Side-chain swaps in a nanobody directed at a DUF6984 family protein

The target was a DUF6984 family protein from Bacteroidota, possibly a single domain of it. All structures here were computed rather than measured, so every effect on binding is a prediction.

Target sequence: MEHLMLVEFMERNRRITKDEGRLLEFLIEKSSLEVPENWKDILVVSPMDDGGMGSLSLSLPPYDNENHSFGREVSTCNFLDSDGVLVIASLYLDENDRLFELDMWKVDFQPLLKIPDKFNENEWEKT

Starting nanobody (VHH) sequence: QVQLQESGGGLVQPGGSLRLSCAASGTIDRFNARGWYRQAPGKERELVASIDPYGVTNYAESVEGRFTISRDNVKNTLYLQMNSLKPEDTAMYYCRDKRDSSWGQGTQVTVSS

In silico complex, binder last:
């Protein structure tokens, strides 16, 4: 289906940006998940319909995550957006323990402005 | 897809209290952040409170200290406890799941003397 037939302004099935790569790398390292060394080059992402908060569906070839479902959360972090609003980011795997989703929640539900250089550990993860 | 149904609105005097409920149904494979919005006649919808699965909350300044958002993950229900209600809280109230781009019917809250 042509993307131009829908009111959709975000590119589907694209490569990650540098900022997205930095965030995903942080979350993947925290998870101890094994990924190919070239994962940043081959990971396919699509923006999710969350009001522009930056959530992504994730697909690491050769695996296709279409028609797969949420399995579990493996890591989280937080950061402040450039407007000072808290964002919580979470890494999800599907039911087969493959990369599935980056969930981004900006707490005021407004669009994400900028992924920063550094990320913080969440309270429930400190022990 | 999650389907949401608001309830618990009504007519109340200034200073009174109401508790809104938002029951979630449909296919629920994860818990997303959820929030309460309100829309007064002639105004844009505004977020008044939000909460995530870990209990992280956010409130609009106009309601902070008076409203409390909570969730019951077993019942898959979102709540808004509204205390010290004021006439300016009069609005249609809607709940929203972070992933849901559509709006339900809402529940009317009317605060009048």
């Amino acid at each position: 289906m042509e993307h131009l037939m829908l009111v959709e302004f975000m590119e589907r099935n694209r490569r990650i940006t540098k900022d997205e790569g930095r965030l995903l790398e942080f979350l993947i390292e925290k998870s101890s998940l094994e990924v190919p060394e070239n994962w940043k080059d081959i990971l396919v992402v699509s923006p999710m319909d969350d009001g522009g908060m930056g959530s992504l569906s994730l697909s690491l070839p050769p695996y296709d995550n279409e028609n797969h479902s949420f399995g579990r959360e493996v890591s989280t972090c937080n950061f402040l957006d450039s407007d000072g609003v808290l964002v919580i980011a979470s890494l999800y795997l599907d039911e087969n323990d493959r990369l599935f989703e980056l969930d981004m929640w900006k707490v005021d539900f407004q669009p994400l402005l900028k992924i920063p250089d550094k990320f913080n550990e969440n309270e429930w993860e400190k022990t | 897809q999650v389907q949401l149904q608001e309830s618990g609105g009504g007519l109340v005097q200034p200073g009174g209290s109401l508790r809104l409920s938002c029951a979630a149904s449909g296919t629920i494979d994860r818990f997303n952040a959820r929030g309460w919005y309100r829309q007064a006649p002639g105004k844009e919808r505004e977020l008044v409170a939000s909460i995530d699965p870990y209990g992280v909350t956010n409130y609009a300044e106009s309601v902070e200290g008076r409203f409390t958002i909570s969730r019951d993950n077993v019942k898959n229900t979102l709540y808004l406890q509204m205390n010290s209600l004021k006439p300016e809280d009069t609005a249609m109230y809607y709940c929203r799941d972070k992933r849901d781009s559509s709006w339900g019917q809402g529940t009317q809250v009317t605060v009048s003397s």

Residues are numbered sequentially along each chain, without an antibody numbering scheme, and swaps always refer to the binder.

The starting design sat across several target strands and their adjoining loops. The binder's A33, D52 and V56 gathered around target W105, while its L47 and S50 lay against target F109. In CDR2, Y54 met target E73 and W124, and N58 touched target V107. Three basic binder residues formed salt bridges with the target: R30 with E101, K98 with D50 and D103, and R99 with E101 and D103.

Round 1. The CDR1 swaps R30N, F31Y and N32T were judged about neutral for predicted binding, and the starting design was kept. Losing the arginine at position 30 removed a salt bridge to target E101 and packing on target F70. The new tyrosine took up both partners, hydrogen-bonding to E101 and leaning on F70, and also engaged target Y92. Position 32 still only grazed target D103. The binder shifted and its Y54 left target W124, so gains and losses may have cancelled.

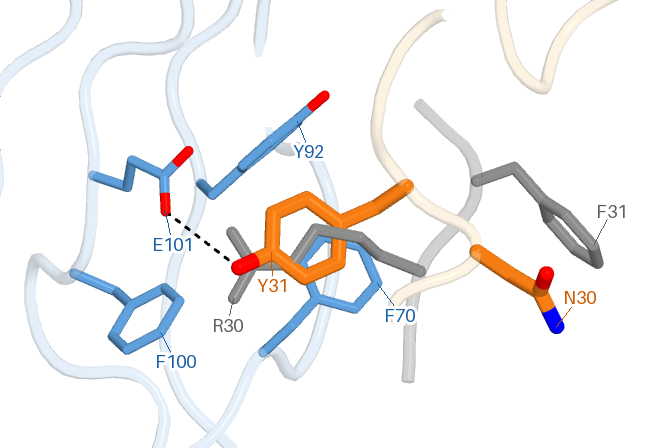
R30N and F31Y near target F70, Y92 and E101, with old side chains in gray, new ones in orange and target residues in blue. Dashes in these pictures mark polar contacts in a single prediction; a bond that most other predictions lack is treated as absent in the text.

Round 2. With D29V, R34M and D52N, modelled binding improved, and this became the best design so far. In CDR1, V29 made no lasting contact and M34 merely brushed target F109, as the arginine had. In CDR2, N52 kept the packing on target W105. Binder F31 settled against target F70 and Y92, adding a backbone hydrogen bond to the latter, while binder R30 lost its contacts. A neutral amide may suit the face of a tryptophan better than a carboxylate does, but no swap was tested alone.

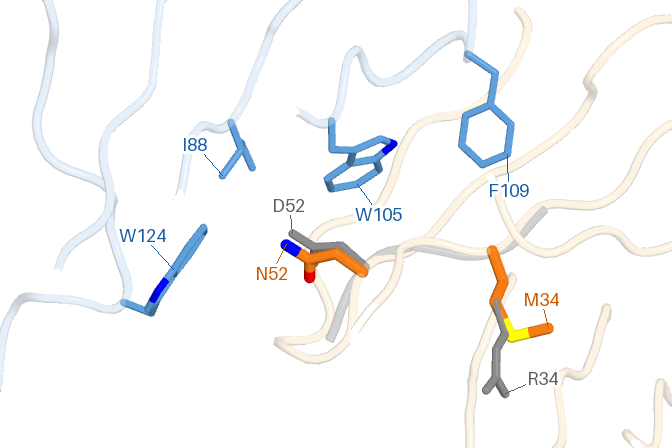
D52N and R34M with target I88, W105, F109 and W124.

Round 3. When S101T was made in CDR3, predicted binding was comparable, and the round 2 design stayed. The serine had no regular partner, and the threonine, larger by a methyl group, only just reached the target's loop residue D49. Binder F31 meanwhile lost its packing on target Y92. Both changes were apparently too peripheral to matter.

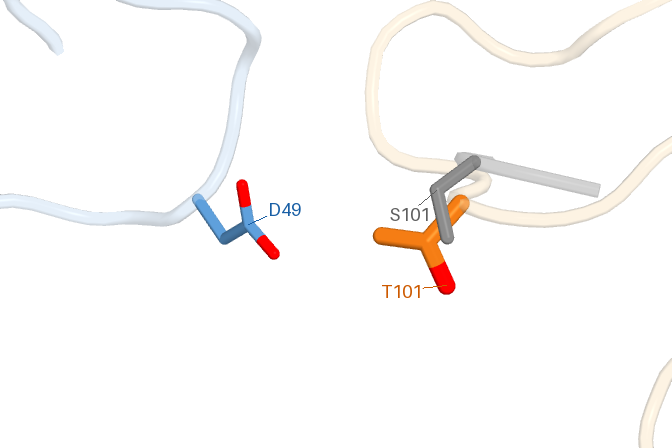
S101T beside target D49.

Round 4. Under K98N, computed affinity rose, and the swap was carried forward. The CDR3 lysine had formed salt bridges with target D50 and D103, hydrogen-bonded to the backbone of target M104 and packed on target M53, W105 and F109. The shorter asparagine retained only F109, a residue with which binder A33 also lost contact. The contacts did not explain the gain. One possibility is that the cost of stripping water from a charged lysine offsets its many interactions.

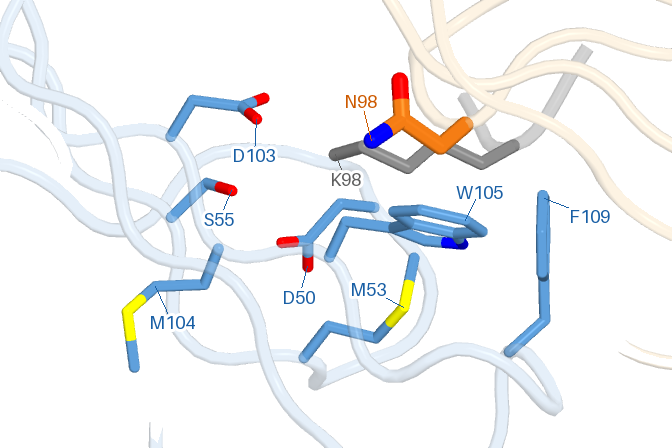
K98N among target D50, M53, D103, M104, W105 and F109.

Round 5. Following S50T in CDR2, the complex was predicted to be far less stable, and the swap was discarded. Threonine preserved the serine's hydrogen bond to the backbone of target V107 and its packing on target F109, and binder A33 even regained F109. The contacts thus gave no reason for so large a loss. The added methyl branch may have fitted poorly where the binder pressed against this target loop.

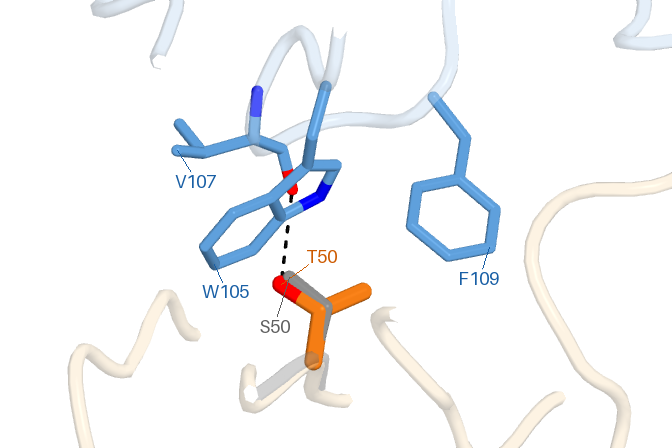
S50T with target W105, V107 and F109.

Round 6. The combination R30K, D97S and R99G counted as a large loss for predicted binding, and the round 4 design remained the best so far. Binder R30 had by then recovered its salt bridge to target E101, which lysine failed to maintain. Glycine at CDR3 position 99 gave up salt bridges to target E101 and D103, along with packing on target M48. Position 97 stayed marginal to target F109. The binder adopted a different pose, plausibly because both arginines holding it to the acidic strand were gone.

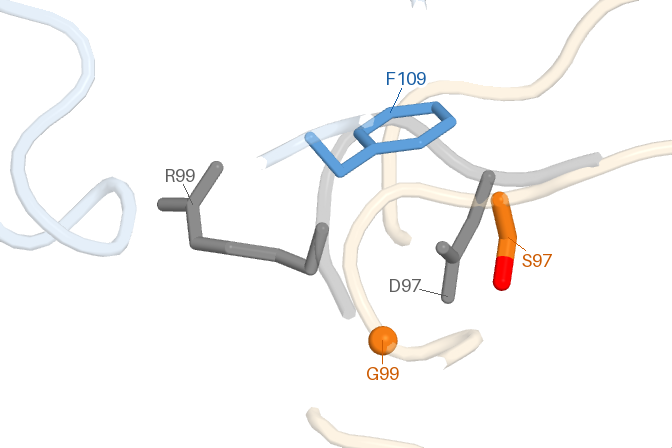
R99G and D97S with target F109, the old binder laid onto the new pose.

Round 7. With N52K, Y54F and N98T, expected binding was severely compromised, and none was kept. The variant could not be placed reliably on the target, so its contacts were unknown. Phenylalanine lacks the hydroxyl with which binder Y54 presumably hydrogen-bonded to target E73. Lysine introduced length and charge where asparagine had rested on target W105, and threonine added a branch at the position touching target F109. Any of these could have contributed.

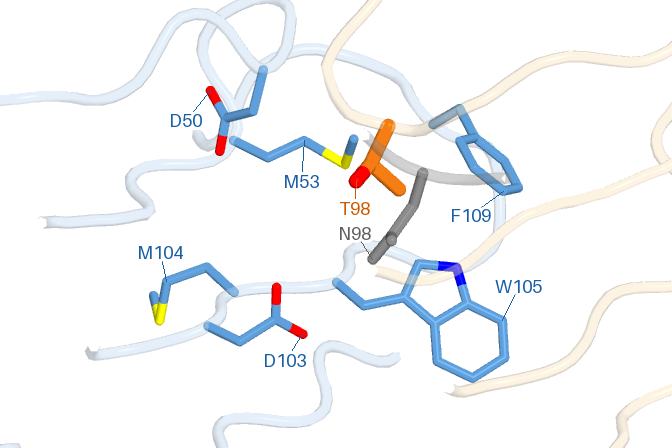
N98T with target D50, M53, D103, W105 and F109.

Round 8. When A33W, N52Y and N58Y were made, predicted binding was much poorer, and the round 4 design stood. Again no dependable pose emerged. Binder A33 and N52 had both fitted against target W105, while N58 had packed on target V107 and hydrogen-bonded to its backbone. Three aromatic rings in place of these compact side chains probably demanded more room than the surface offered.

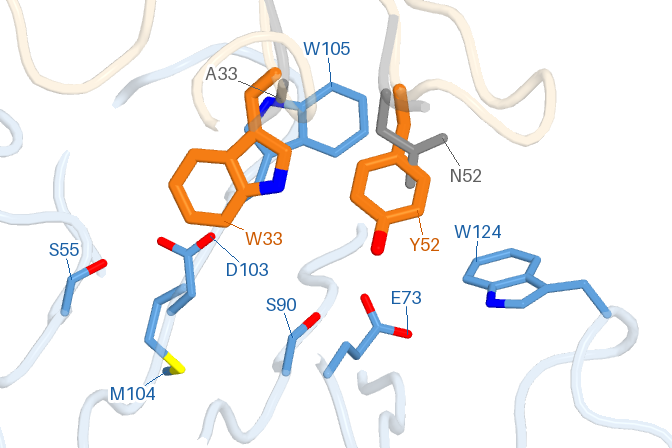
N52Y and A33W near target E73, D103, W105 and W124.

Round 9. Under G35V, S50G and N98Y, modelled affinity fell sharply, and the set was dropped. Valine at the end of CDR1 made fuller contact with target F109, and the tyrosine extended to target D50 and M53 while keeping F109. Glycine at binder position 50, however, lost both the hydrogen bond to target V107 and the F109 contact, and only skimmed target W105. The added packing did not compensate, although the missing hydroxyl could not be separated from possible crowding around F109.

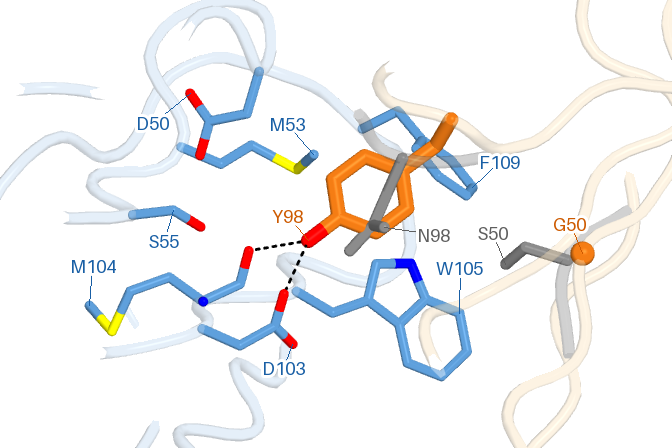
N98Y and S50G with target D50, M53, W105 and F109.

Round 10. Following A33I, N52I and R99H, the computed complex was much less stable, and the swaps were rejected. No trustworthy binding geometry was found. Two branched isoleucines replaced the smaller residues on target W105, so greater hydrophobicity there was not sufficient in this combination. Histidine, shorter than arginine and mostly uncharged, would also be unlikely to bridge target E101 and D103.

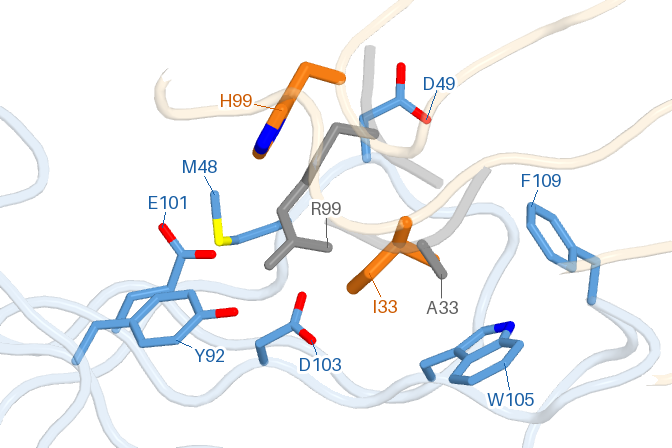
R99H and A33I with target M48, E101, D103 and W105, the variant laid onto the earlier design's pose.

Round 11. S101T, now tried in the design carrying N98, was rated roughly neutral for predicted binding and was not adopted. As in round 3, threonine brushed target D49 where serine had made no persistent contact. The agreement between two backgrounds suggested that this position at the rim tolerated the methyl group but gained little from it alone.

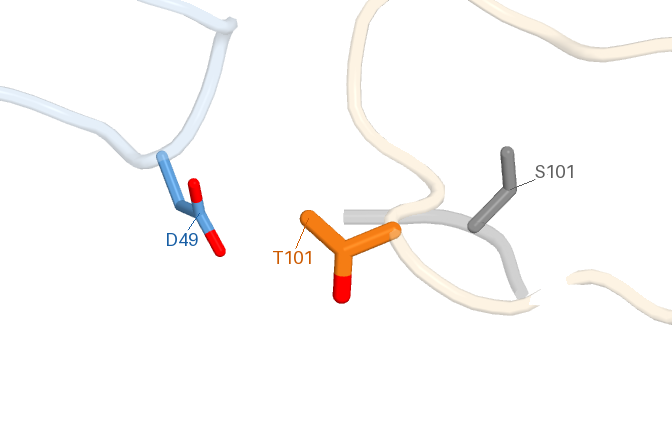
S101T beside target D49, the old binder laid onto the new pose.

Round 12. With S50V, Y54L and D97E, modelled binding was greatly weakened, leaving the round 4 design in place. The position of the variant on the target was uncertain. Valine has the branch of the threonine from round 5, but no hydroxyl to offer the backbone of target V107. Leucine could not reproduce the tyrosine's hydrogen bond to target E73 or present a ring to target W124. Glutamate lengthened an acidic side chain that had scarcely met target F109. Their separate effects remained unresolved.

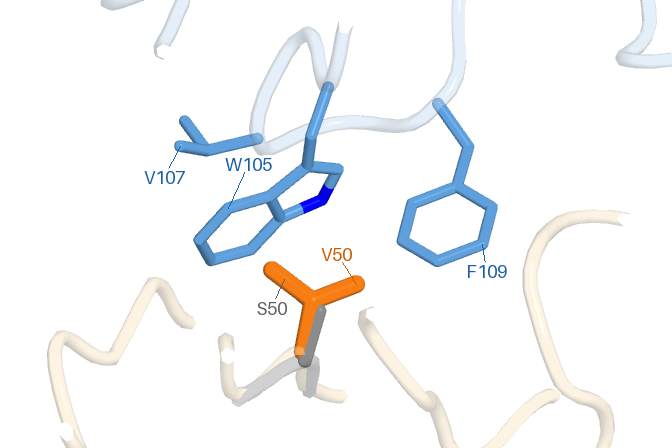
S50V with target W105, V107 and F109, the variant laid onto the earlier design's pose.

Round 13. When V29D, N98K and S101T were made, predicted binding was better, and this became the best design so far. The first two swaps restored starting residues. Binder D29 lightly touched target F70, and K98 recovered its salt bridges to target D50 and D103, its packing on target M53, W105 and F109, and hydrogen bonds to target S55 and the M104 backbone. Binder T101 now packed against target D49, while F31 lost its backbone hydrogen bond to target Y92. Because removing the lysine had helped in round 4, its return could not simply be credited. Its value may have depended on the accompanying swaps.

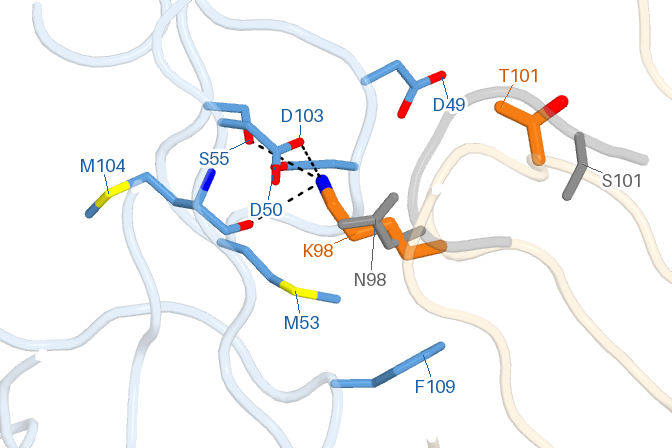
N98K and S101T with target D49, D50, M53, S55, D103 and F109.

Round 14. Under R30L, N52D and R99N, expected affinity dropped steeply, and the round 13 design was retained. No convincing pose was obtained. Neither leucine nor asparagine could replace the arginines' salt bridges to target E101 and D103, and aspartate returned a negative charge to the position on target W105. Since the starting design had accommodated that aspartate, loss of the arginines was the likelier cause.

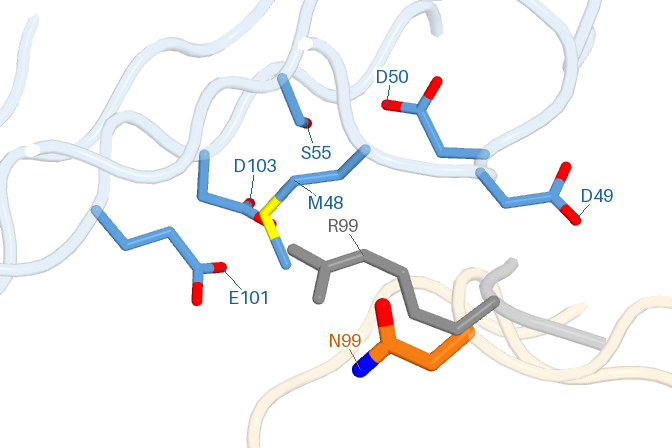
R99N with target M48, E101 and D103, the variant laid onto the earlier design's pose.

Round 15. Following A33T, S50R and I51L, the complex was predicted to be about equally stable, and the best design so far was unchanged. The binder took up a different pose. Its T33 still rested on target W105, whereas L51 lost the isoleucine's slight contact there. The arginine abandoned target V107 and F109, instead lying along target W105 and forming a salt bridge with target D103. A long, flexible cation could apparently support an alternative arrangement, so this said little about the room available in the original one.

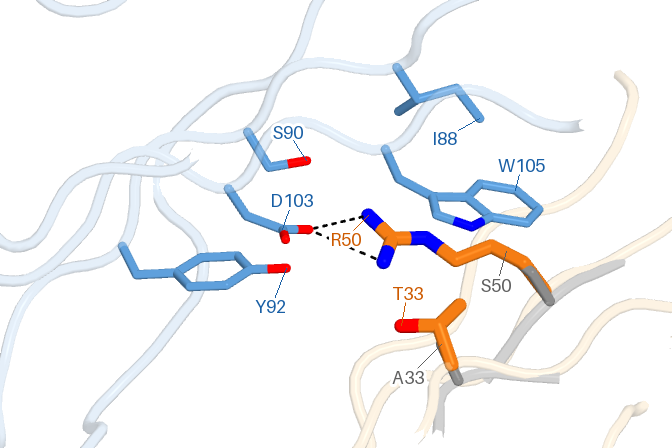
S50R and A33T with target Y92, D103 and W105, the old binder laid onto the new pose.

Round 16. I51K, R96L and R99K were together judged highly detrimental to predicted binding and were set aside. The variant had no well-defined placement. Lysine preserved the charge at binder position 99, but lacks the broad guanidinium group suited to spanning target E101 and D103. Binder I51 and R96 had made little or no target contact, yet replacing them might have disturbed the nanobody's own structure. A strict need for arginine was therefore suggested but not established.

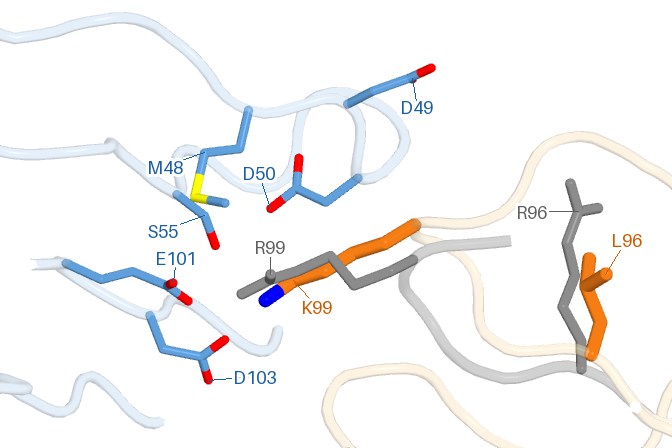
R99K and R96L with target M48, E101 and D103, the variant laid onto the earlier design's pose.

Round 17. With D29S, I51F and R99S, computed binding was heavily impaired, and the swaps were not kept. Binder position 29 lost only a faint contact with target F70, and F51 grazed target W105 much as isoleucine had. Serine at position 99, by contrast, lost the packing on target M48 and the salt bridges to target E101 and D103. This was the clearest change at the interface and the most plausible cause.

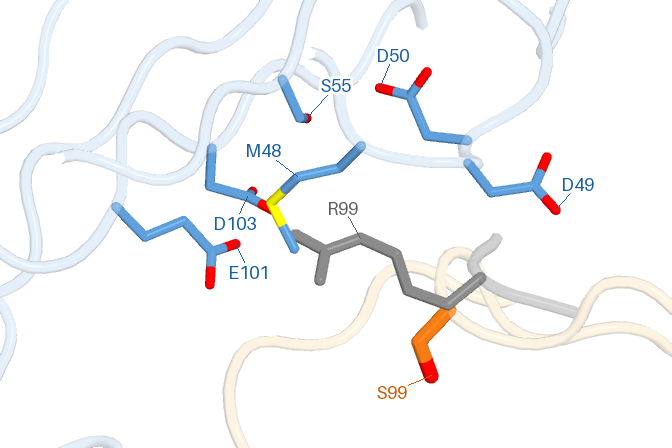
R99S with target M48, E101 and D103.

The best design overall was that of round 13, which differed from the start by R34M, D52N and S101T. It was predicted to bind far better than the starting design, with a confidently modelled interface. That interface kept the original contacts and added binder Y37 on target F109, V56 on target I88 and T101 on target D49.

Final sequence: QVQLQESGGGLVQPGGSLRLSCAASGTIDRFNAMGWYRQAPGKERELVASINPYGVTNYAESVEGRFTISRDNVKNTLYLQMNSLKPEDTAMYYCRDKRDTSWGQGTQVTVSS

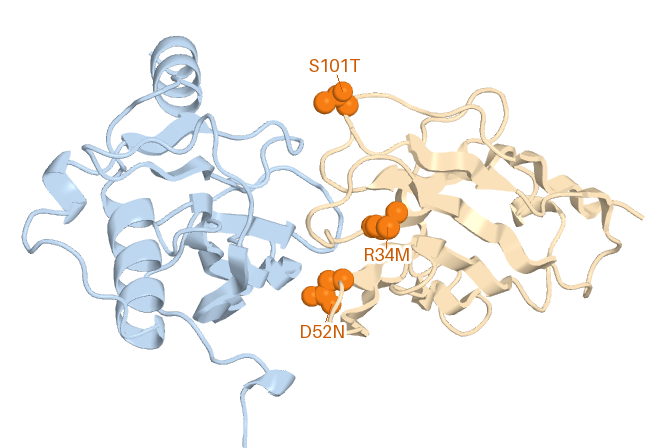
The whole final complex, with the target in pale blue, the binder in pale orange and side chains that differ from the start as orange spheres.

Taken together, the predictions favored a binder that paired positive charge with the target's acidic residues and fitted compact side chains around its aromatic ones. Target E101 and D103 appeared to want arginine at binder position 99: every variant lacking it fared far worse, although each carried other swaps. Binder R30 offered a second bridge to E101 but seemed more replaceable. At position 98, lysine reached target D50 and D103, yet asparagine was also viable.

Around target W105, the models favored a small residue at binder position 33 and asparagine at 52, with V56 alongside. They retained tyrosine at 54 for target E73 and W124, and asparagine at 58 for target V107. Serine best suited binder position 50, where it met the V107 backbone and joined binder Y37 and L47 against target F109. The predictions argued against a branched side chain at position 50 and, less directly, against bulky replacements at 33 and 52 or removal of the tyrosine at 54. A greater number of contacts was not in itself a reliable sign of better predicted binding.